Sequence variants of a minibinder against the sensor histidine kinase RcsC

The target is the sensor histidine kinase RcsC from Methylobacteriaceae, represented by what may be a single domain. The site comprises an exposed strand edge, a neighbouring helix, the largely hydrophobic surface between them and the surrounding loops.

Target sequence: MSGAPKVLIVEDNFLLLDMLTIQCERAGLTAVAASSGEDALTLLRTRGADFDWLLTDINLPGLIDGWTVALAFREVRPDRPVIYASTNAYFDRRPLRGSLSVRKPFQIREIVALARMMAAERGLSPALVSHQASA

Starting binder, 90 residues: SSKEQHPNAGVTVGGKILTIDEAFEAFPKTLEKILEGDPTAITEAFLIVFYLLLSGEITDEEAAEALEEIRKAVQARAEYEKAHGLKPSQ

In silico complex, binder last:
């Protein structure tokens, strides 16, 4: 089917998760939702190679926070970007290299901008242009 | 222990959280790295534009122009590699 870029969205607020999912899909992404860090880790273990983007809250219920989710994502996709979201003005930990940190709460225009920008990145990469290598 | 808190809005490039001024300064450097064949520079350039747009420092039109500059750099590098028989991960 389509090679639409795929984003793992990790957000425990179900209304916001639905809004992010809807806007990402409207922008042409495939969105996969996780409402906890534990669910996100399960998805990363079973389907992690499929994700082109991670958009994760830092503060998640339970034992697994967004910092841990981001590390797990980078284990599977070492060169792909991470977007962190947080209600705090400042972090006590350093974000991973190649990441974007954004502050919550989101205005609707910011949700739309996040989705459109993630979708737009696909047109910039040299694609998965595989030269049929050694033949 | 941390010596300083990190703002929760920012772009992190090369292990450093960039200020707005540093993001503006870094963008043309990332375009040069793309032309030199550094594959990580594409993501860095893109995230800088993303950050500046979300911060309100550039307009939607300016962001679109910057993304087009990234696209041109990527395309130019790809054409150079094809013309010279190079492979991206060679």
């Amino acid at each position: 089917m389509s090679g639409a870029p795929k984003v793992l969205i990790v957000e425990d607020n179900f209304l916001l998760l639905d809004m992010l999912t809807i806007q990402c899909e409207r922008a042409g992404l495939t969105a996969v939702a996780a409402s906890s860090g534990e669910d996100a880790l399960t998805l990363l273990r079973t389907r992690g190679a499929d994700f082109d983007w991670l958009l994760t809250d830092i503060n998640l219920p339970g034992l697994i926070d967004g910092w841990t989710v981001a590390l797990a994502f980078r284990e599977v996709r070492p060169d792909r970007p991470v977007i962190y979201a947080s209600t705090n003005a400042y972090f006590d930990r350093r974000p991973l290299r190649g990441s974007l940190s954004v502050r919550k709460p989101f205005q609707i225009r910011e949700i739309v901008a996040l989705a459109r920008m993630m979708a737009a990145e696909r047109g910039l990469s040299p694609a998965l242009v595989s030269h049929q290598a050694s033949a | 222990s941390s010596k300083e808190q990190h703002p929760n809005a920012g772009v992190t490039v090369g292990g450093k959280i960039l200020t707005i001024d540093e993001a503006f300064e870094a963008f043309p450097k990332t375009l040069e790295k793309i032309l030199e064949g550094d594959p990580t520079a594409i993501t860095e350039a893109f995230l800088i534009v993303f950050y500046l747009l979300l911060s309100g420092e550039i307009t939607d039109e300016e962001a679109a122009e910057a993304l087009e500059e990234i696209r041109k750099a990527v395309q130019a590098r790809a054409e150079y590699e094809k013309a010279h028989g190079l492979k991206p991960s060679q």

In the starting complex, binder Gly10 and Thr12, in strand 1, form backbone hydrogen bonds along the target strand from Gly98 to Ser101. Binder helix 2 covers the hydrophobic surface, and helix 3 lies against target Met117, Leu124 and Pro126. All structures and binding changes are computed predictions rather than measurements. Each mutant is built from and compared with the reference, the best design up to that point, and its edits are carried forward only if it becomes the new reference.

1. Q5A and H6S shorten two side chains in the binder's N-terminal loop, neither in steady contact with the target. Set against the reference, the mutant's predicted affinity comes out behind. The new residues make no steady contact either, so the contacts do not explain the loss.

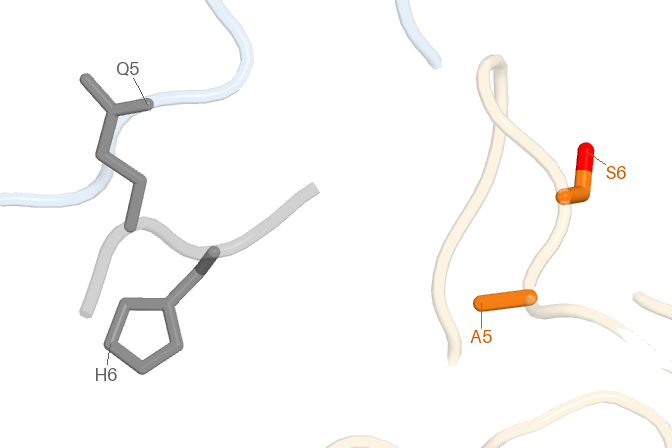
Q5A and H6S, with the old binder laid onto the new pose, old side chains gray and new ones orange; target residues, blue in close-ups, are too distant to be drawn here. In every panel, a dashed line is a polar contact in that particular model; a bond that most other predictions lack is treated as absent in the text.

2. N8I replaces binder loop residue Asn8, which rests against target Arg103, and L47V shortens Leu47 of helix 2, which contacts target Trp53, Pro81, Gly98 and Ser99. Checked in silico, the pair looks like a downgrade. Ile8 only grazes target Ser101 and Val102, while Val47 loses Trp53 and Ser99, although binder Thr43 gains target Gly98. Poorer packing at either edited position could be responsible.

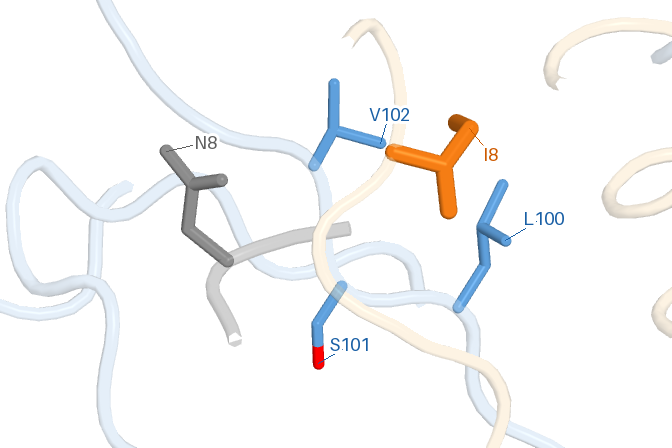
N8I near target Leu100, Ser101 and Val102, with the old binder laid onto the new pose.

3. Q5K puts a positive charge at binder Gln5, a loop residue with no steady target partner. Bearing this edit, the binder is predicted to bind with about the same strength, and the reference stands. Lys5 also finds no partner, which probably makes its charge unimportant.

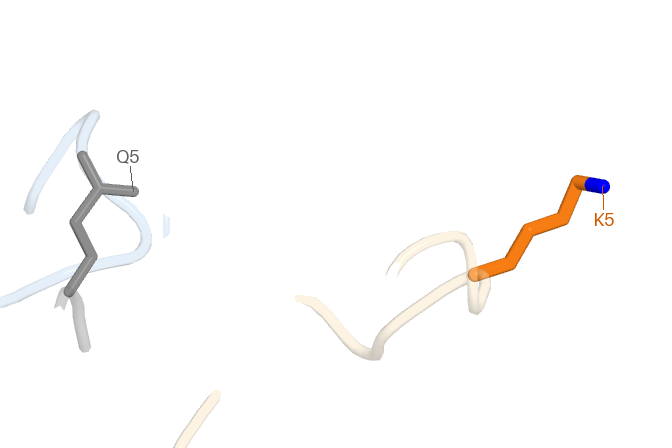
Q5K, with the old binder laid onto the new pose and no target residue close enough to draw.

4. L67M places a more flexible hydrophobic side chain in binder helix 3, where Leu67 touches target Met117. The mutant is modelled to bind about as tightly as the reference. Met67 leans on target Leu124 instead, binder Leu53 loses target Met117, and binder Lys33 nears the like-charged target Arg97. One hydrophobic contact appears to be traded for another without benefit.

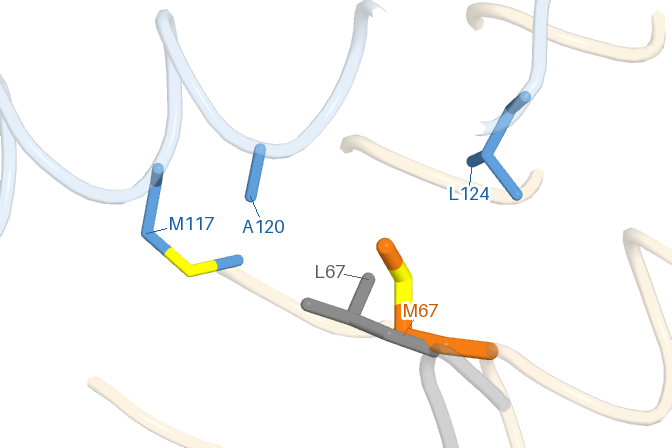
L67M with target Met117, Ala120 and Leu124.

5. T43D adds a charge to binder helix 2, where Thr43 meets target Pro81, and I70F enlarges Ile70 of helix 3, which meets target Leu124. Versus the reference, this mutant is predicted to be by far the weaker binder. It cannot be placed reliably on the target. A partly buried carboxylate or a crowded aromatic ring could each account for this.

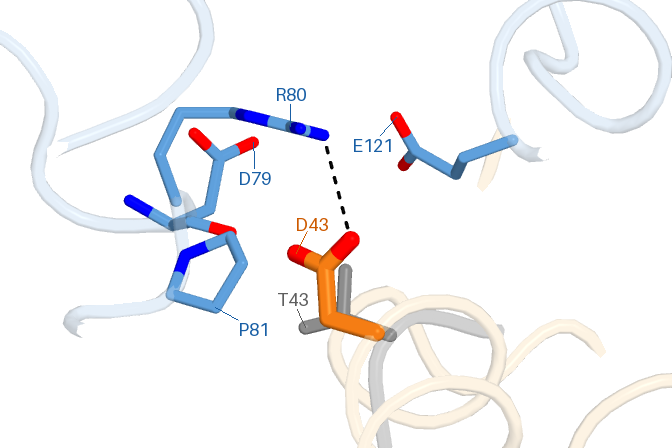
T43D with target Asp79, Arg80, Pro81 and Glu121.

6. V11N and F46N make two hydrophobic binder positions polar. Val11, in strand 1, brushes target Ser99 and Leu100, while Phe46, in helix 2, sits among target Trp53, Met117, Glu121 and Leu124. The computed affinity comes out far behind that of the reference, and no dependable binding arrangement emerges. An amide would plausibly be a poor substitute for the ring in these mostly nonpolar surroundings, but V11N may also contribute.

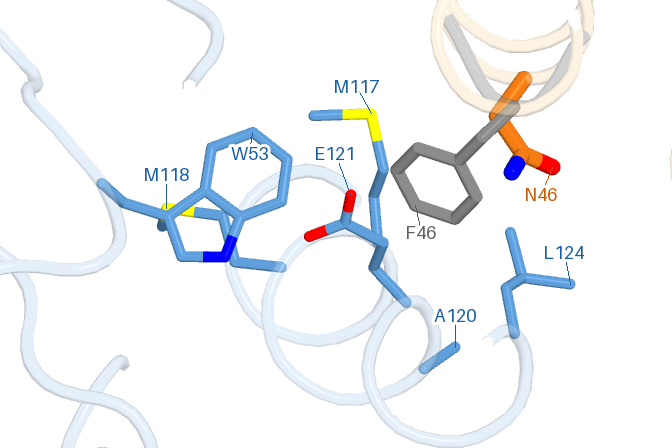
F46N with target Trp53, Met117, Met118, Glu121 and Leu124.

7. H6S, at a binder loop position without steady contacts, accompanies F50E in helix 2, where Phe50 lies against target Leu100, Leu114 and Met117. In silico, the combination looks like a large downgrade. The binder's placement becomes uncertain. Burying a charge among leucine and methionine side chains is a likely cost, although H6S, also present in mutant 1, cannot be excluded.

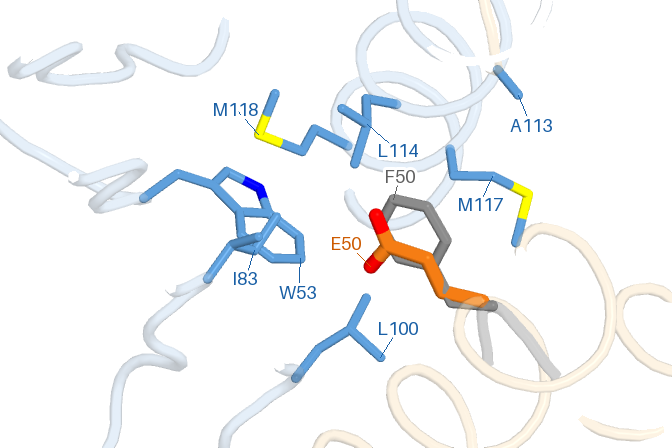
F50E, laid onto the earlier design's pose, with target residues including Leu100, Leu114 and Met117.

8. V49M lengthens binder Val49, a helix 2 residue in marginal contact with target Met117. With this edit, the binder's expected binding strength is essentially unchanged. Met49 makes no steady contact, and binder Leu53 loses its contact with Met117. The position seems too peripheral for extra length to help.

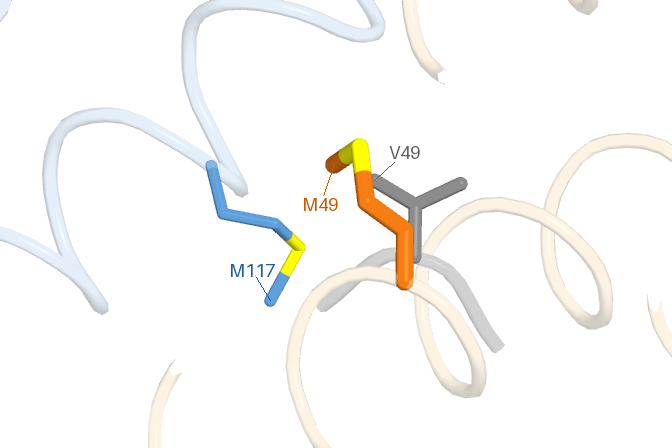
V49M with target Met117.

9. F50V puts a small, branched side chain in binder helix 2, in place of the ring that contacts target Leu100, Leu114 and Met117. The mutant is predicted to bind more tightly and becomes the reference. Val50 retains Leu100 and Met117, binder Val49 and Leu54 settle against target Met117 and Glu110 respectively, and binder Asn8 gains a hydrogen bond to target Arg103. Valine may let the helix seat more closely while, unlike glutamate, keeping the patch nonpolar.

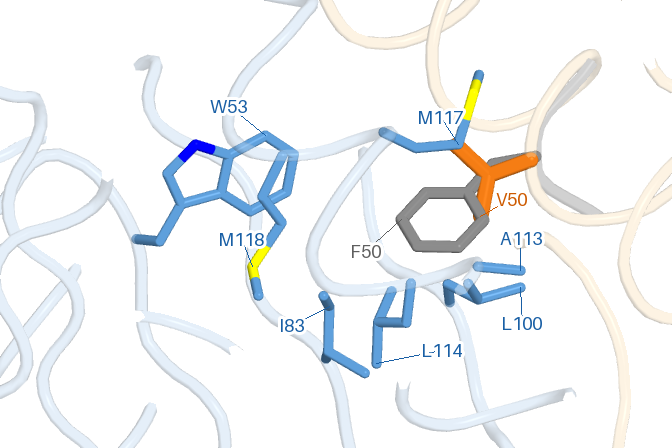
F50V with target residues including Trp53, Leu100, Leu114 and Met117.

10. Q5Y replaces binder Gln5, whose loop reaches target Tyr90 in the new reference, and A9T enlarges Ala9 of strand 1, which skims target Ser101. The mutant's predicted affinity comes out even with the reference. Tyr5 stays against Tyr90, Thr9 contacts target Val102 and Arg103, and binder Asp60 forms a salt bridge with target Arg116. The added contacts bring no evident advantage, and neither edit is kept.

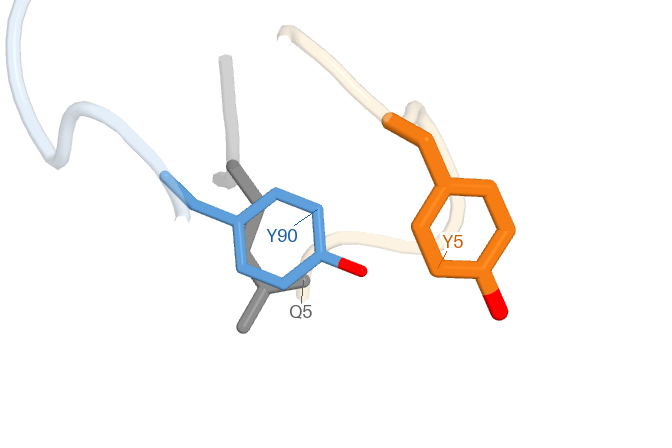
Q5Y beside target Tyr90, with the old binder laid onto the new pose.

11. V11L alters binder strand 1, where Val11 lightly touches target Ser99 and Leu100. Checked computationally, the edit looks like a downgrade. Leu11 grazes only Ser99, and binder Asn8 loses its hydrogen bond to the backbone of target Asn88, along with its packing against Asn88 and Ala89. Valine favors strand geometry more than leucine or asparagine does, so its role may be to hold this segment in shape.

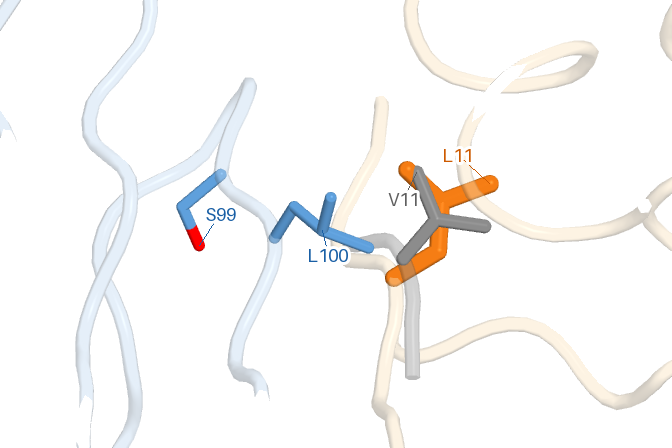
V11L with target Ser99 and Leu100.

12. K3R exchanges basic residues at a binder loop position with no steady contact, and L54D replaces Leu54 of helix 2, which lies against target Glu110 and Ala113. Bearing both edits, the binder is predicted to bind much less strongly, and it adopts no well-defined position. Lost packing and repulsion between Asp54 and target Glu110 offer a plausible explanation, though the edits are not tested separately.

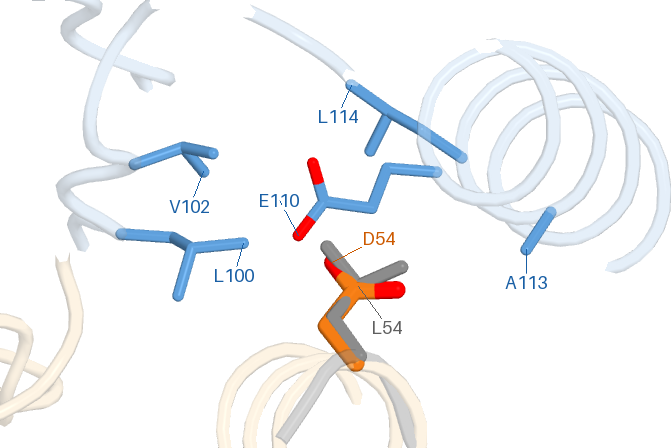
L54D, laid onto the earlier design's pose, with target Leu100, Val102, Glu110, Ala113 and Leu114.

13. Q75N shortens binder Gln75, a helix 3 residue with no steady target contact. The mutant is expected to bind about as tightly as the reference. Asn75 is likewise unengaged, consistent with a conservative change at the rim of the interface.

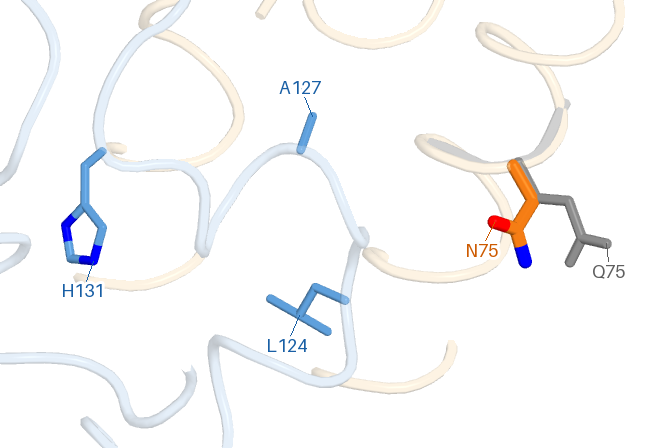
Q75N with target Leu124, Ala127 and His131.

14. I70N introduces an amide in binder helix 3, where Ile70 contacts target Leu124. Versus the reference, the mutant is predicted to be an equally good binder. Asn70 still meets Leu124, binder Pro39 and Thr40 engage target Asp79, and binder Leu47 loses target Trp53. Hydrophobicity appears dispensable at position 70, but the reference stands.

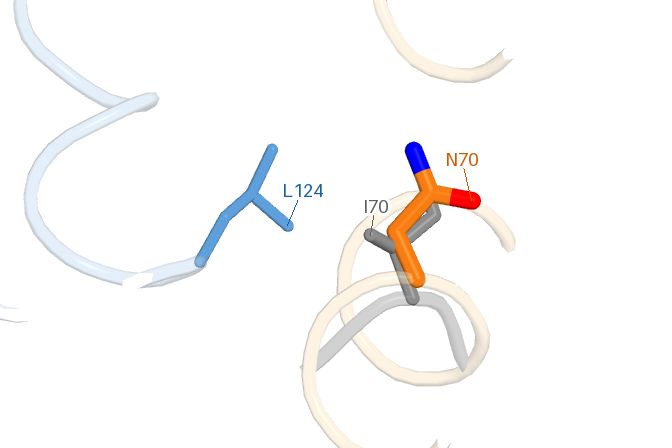
I70N with target Leu124.

15. A9Y enlarges binder Ala9, the strand 1 residue that skims target Ser101, and I42K replaces Ile42 of helix 2, which has no steady contact in the current reference. The predicted affinity comes out ahead, and this mutant becomes the reference. Tyr9 lies against target Val102 and Glu110 and hydrogen-bonds to Arg109 and Glu110. Lys42 forms a salt bridge with target Glu121, despite the nearby positive charge of target Arg80. Binder Asn8, Gly10 and Gln75 gain hydrogen bonds to target Arg103, Ser101 and Ala127 respectively, while binder Gln5 and His6 release target Tyr90, Phe91 and Arg94. Tyrosine's reach, greater than that of alanine or threonine, and the new charge pair may both help; their contributions are not separated.

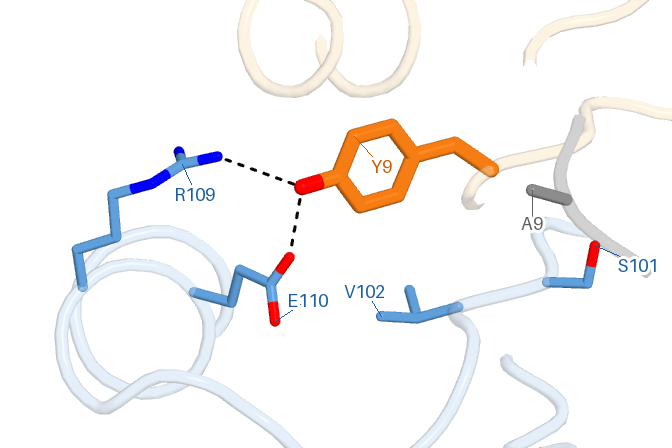
A9Y with target Ser101, Val102, Arg109 and Glu110.

16. T40G removes the side chain of binder Thr40, in helix 2, which hydrogen-bonds to target Arg97. In silico, the edit looks neutral. Gly40 makes only glancing contact with target Asp79 and Arg97, suggesting that the hydrogen bond is worth little, perhaps because water competes for it.

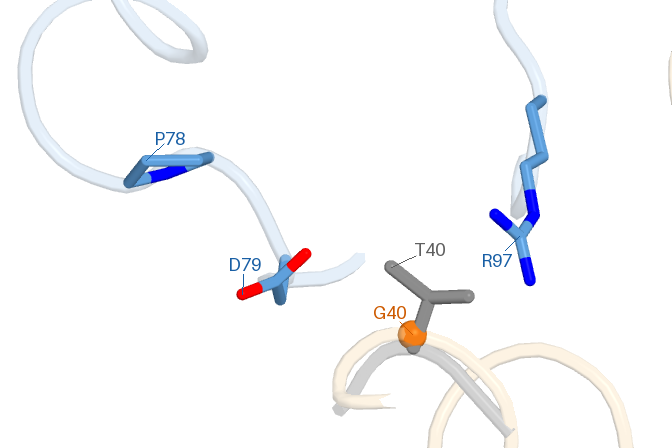
T40G with target Pro78, Asp79 and Arg97.

17. P7E replaces binder loop residue Pro7, which just reaches target Arg103, and T40L removes the helix 2 hydroxyl that bonds to target Arg97. Carrying these edits, the binder is modelled to bind with similar strength. Glu7 remains marginal, Leu40 rests against target Asp79 and Arg97, and binder Asp38 forms a salt bridge with Arg97. Position 40 seems to accept very different side chains.

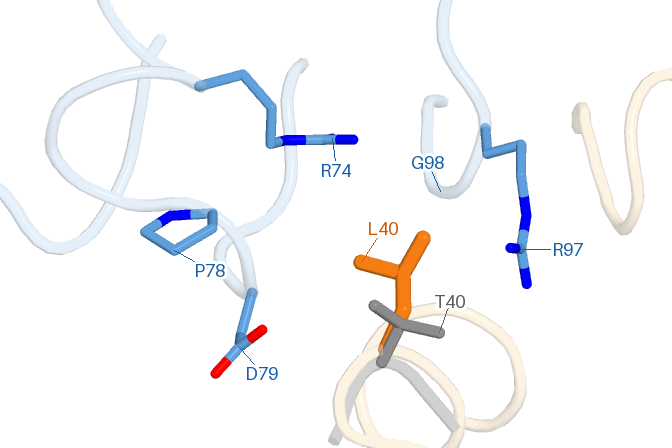
T40L with target Arg74, Pro78, Asp79, Arg97 and Gly98.

18. I70K places a charge in binder helix 3, where Ile70 adjoins target Leu124. The mutant is predicted to bind about as tightly as the reference, which is retained. Lys70 only brushes target Glu121. Binder Lys42 loses both its salt bridge to Glu121 and its proximity to target Arg80, and binder Thr12 loses target Leu96. Binder Phe46 gains target Pro81 and Met118, and binder Val49 gains target Met117, so the changes may cancel.

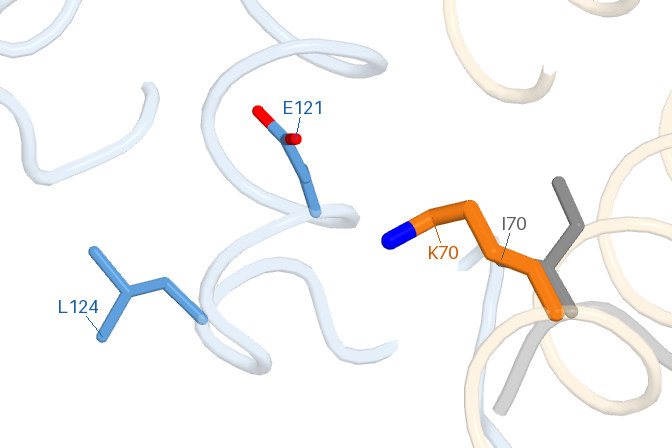
I70K with target Glu121 and Leu124.

The best design overall is mutant 15, which carries A9Y, I42K and F50V and is predicted to bind far more strongly than the start, with a confidently modelled interface.

Final sequence: SSKEQHPNYGVTVGGKILTIDEAFEAFPKTLEKILEGDPTAKTEAFLIVVYLLLSGEITDEEAAEALEEIRKAVQARAEYEKAHGLKPSQ

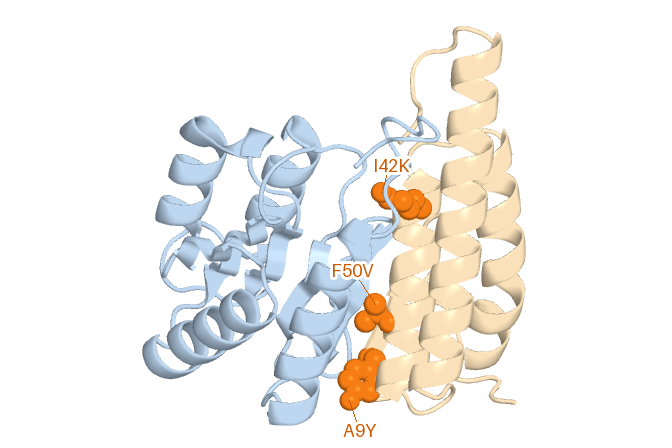
The whole final complex, with the target pale blue, the binder pale orange and the side chains that differ from the start as orange spheres.

The predictions favor a binder that pairs with the target's strand edge and covers the adjacent hydrophobic surface. Binder Asn8, Gly10 and Thr12 supply the backbone pairing, with valine preferred to leucine at position 11. In helix 2, nonpolar Phe46, Leu47, Val50 and Leu54 cover the target surface around Trp53, Leu100, Glu110 and Met117, and position 50 does better with valine than with phenylalanine. At the rim, binder Tyr9 and Lys42 are favored as a pair, reaching target Arg109, Glu110 and Glu121. Binder positions 40, 49, 67 and 75 tolerate the edits tried without gain, as position 70 does asparagine and lysine. The main things to avoid are acidic residues at binder positions 43, 50 and 54 and a small polar residue at 46: each accompanies a large predicted loss, though always alongside a second edit.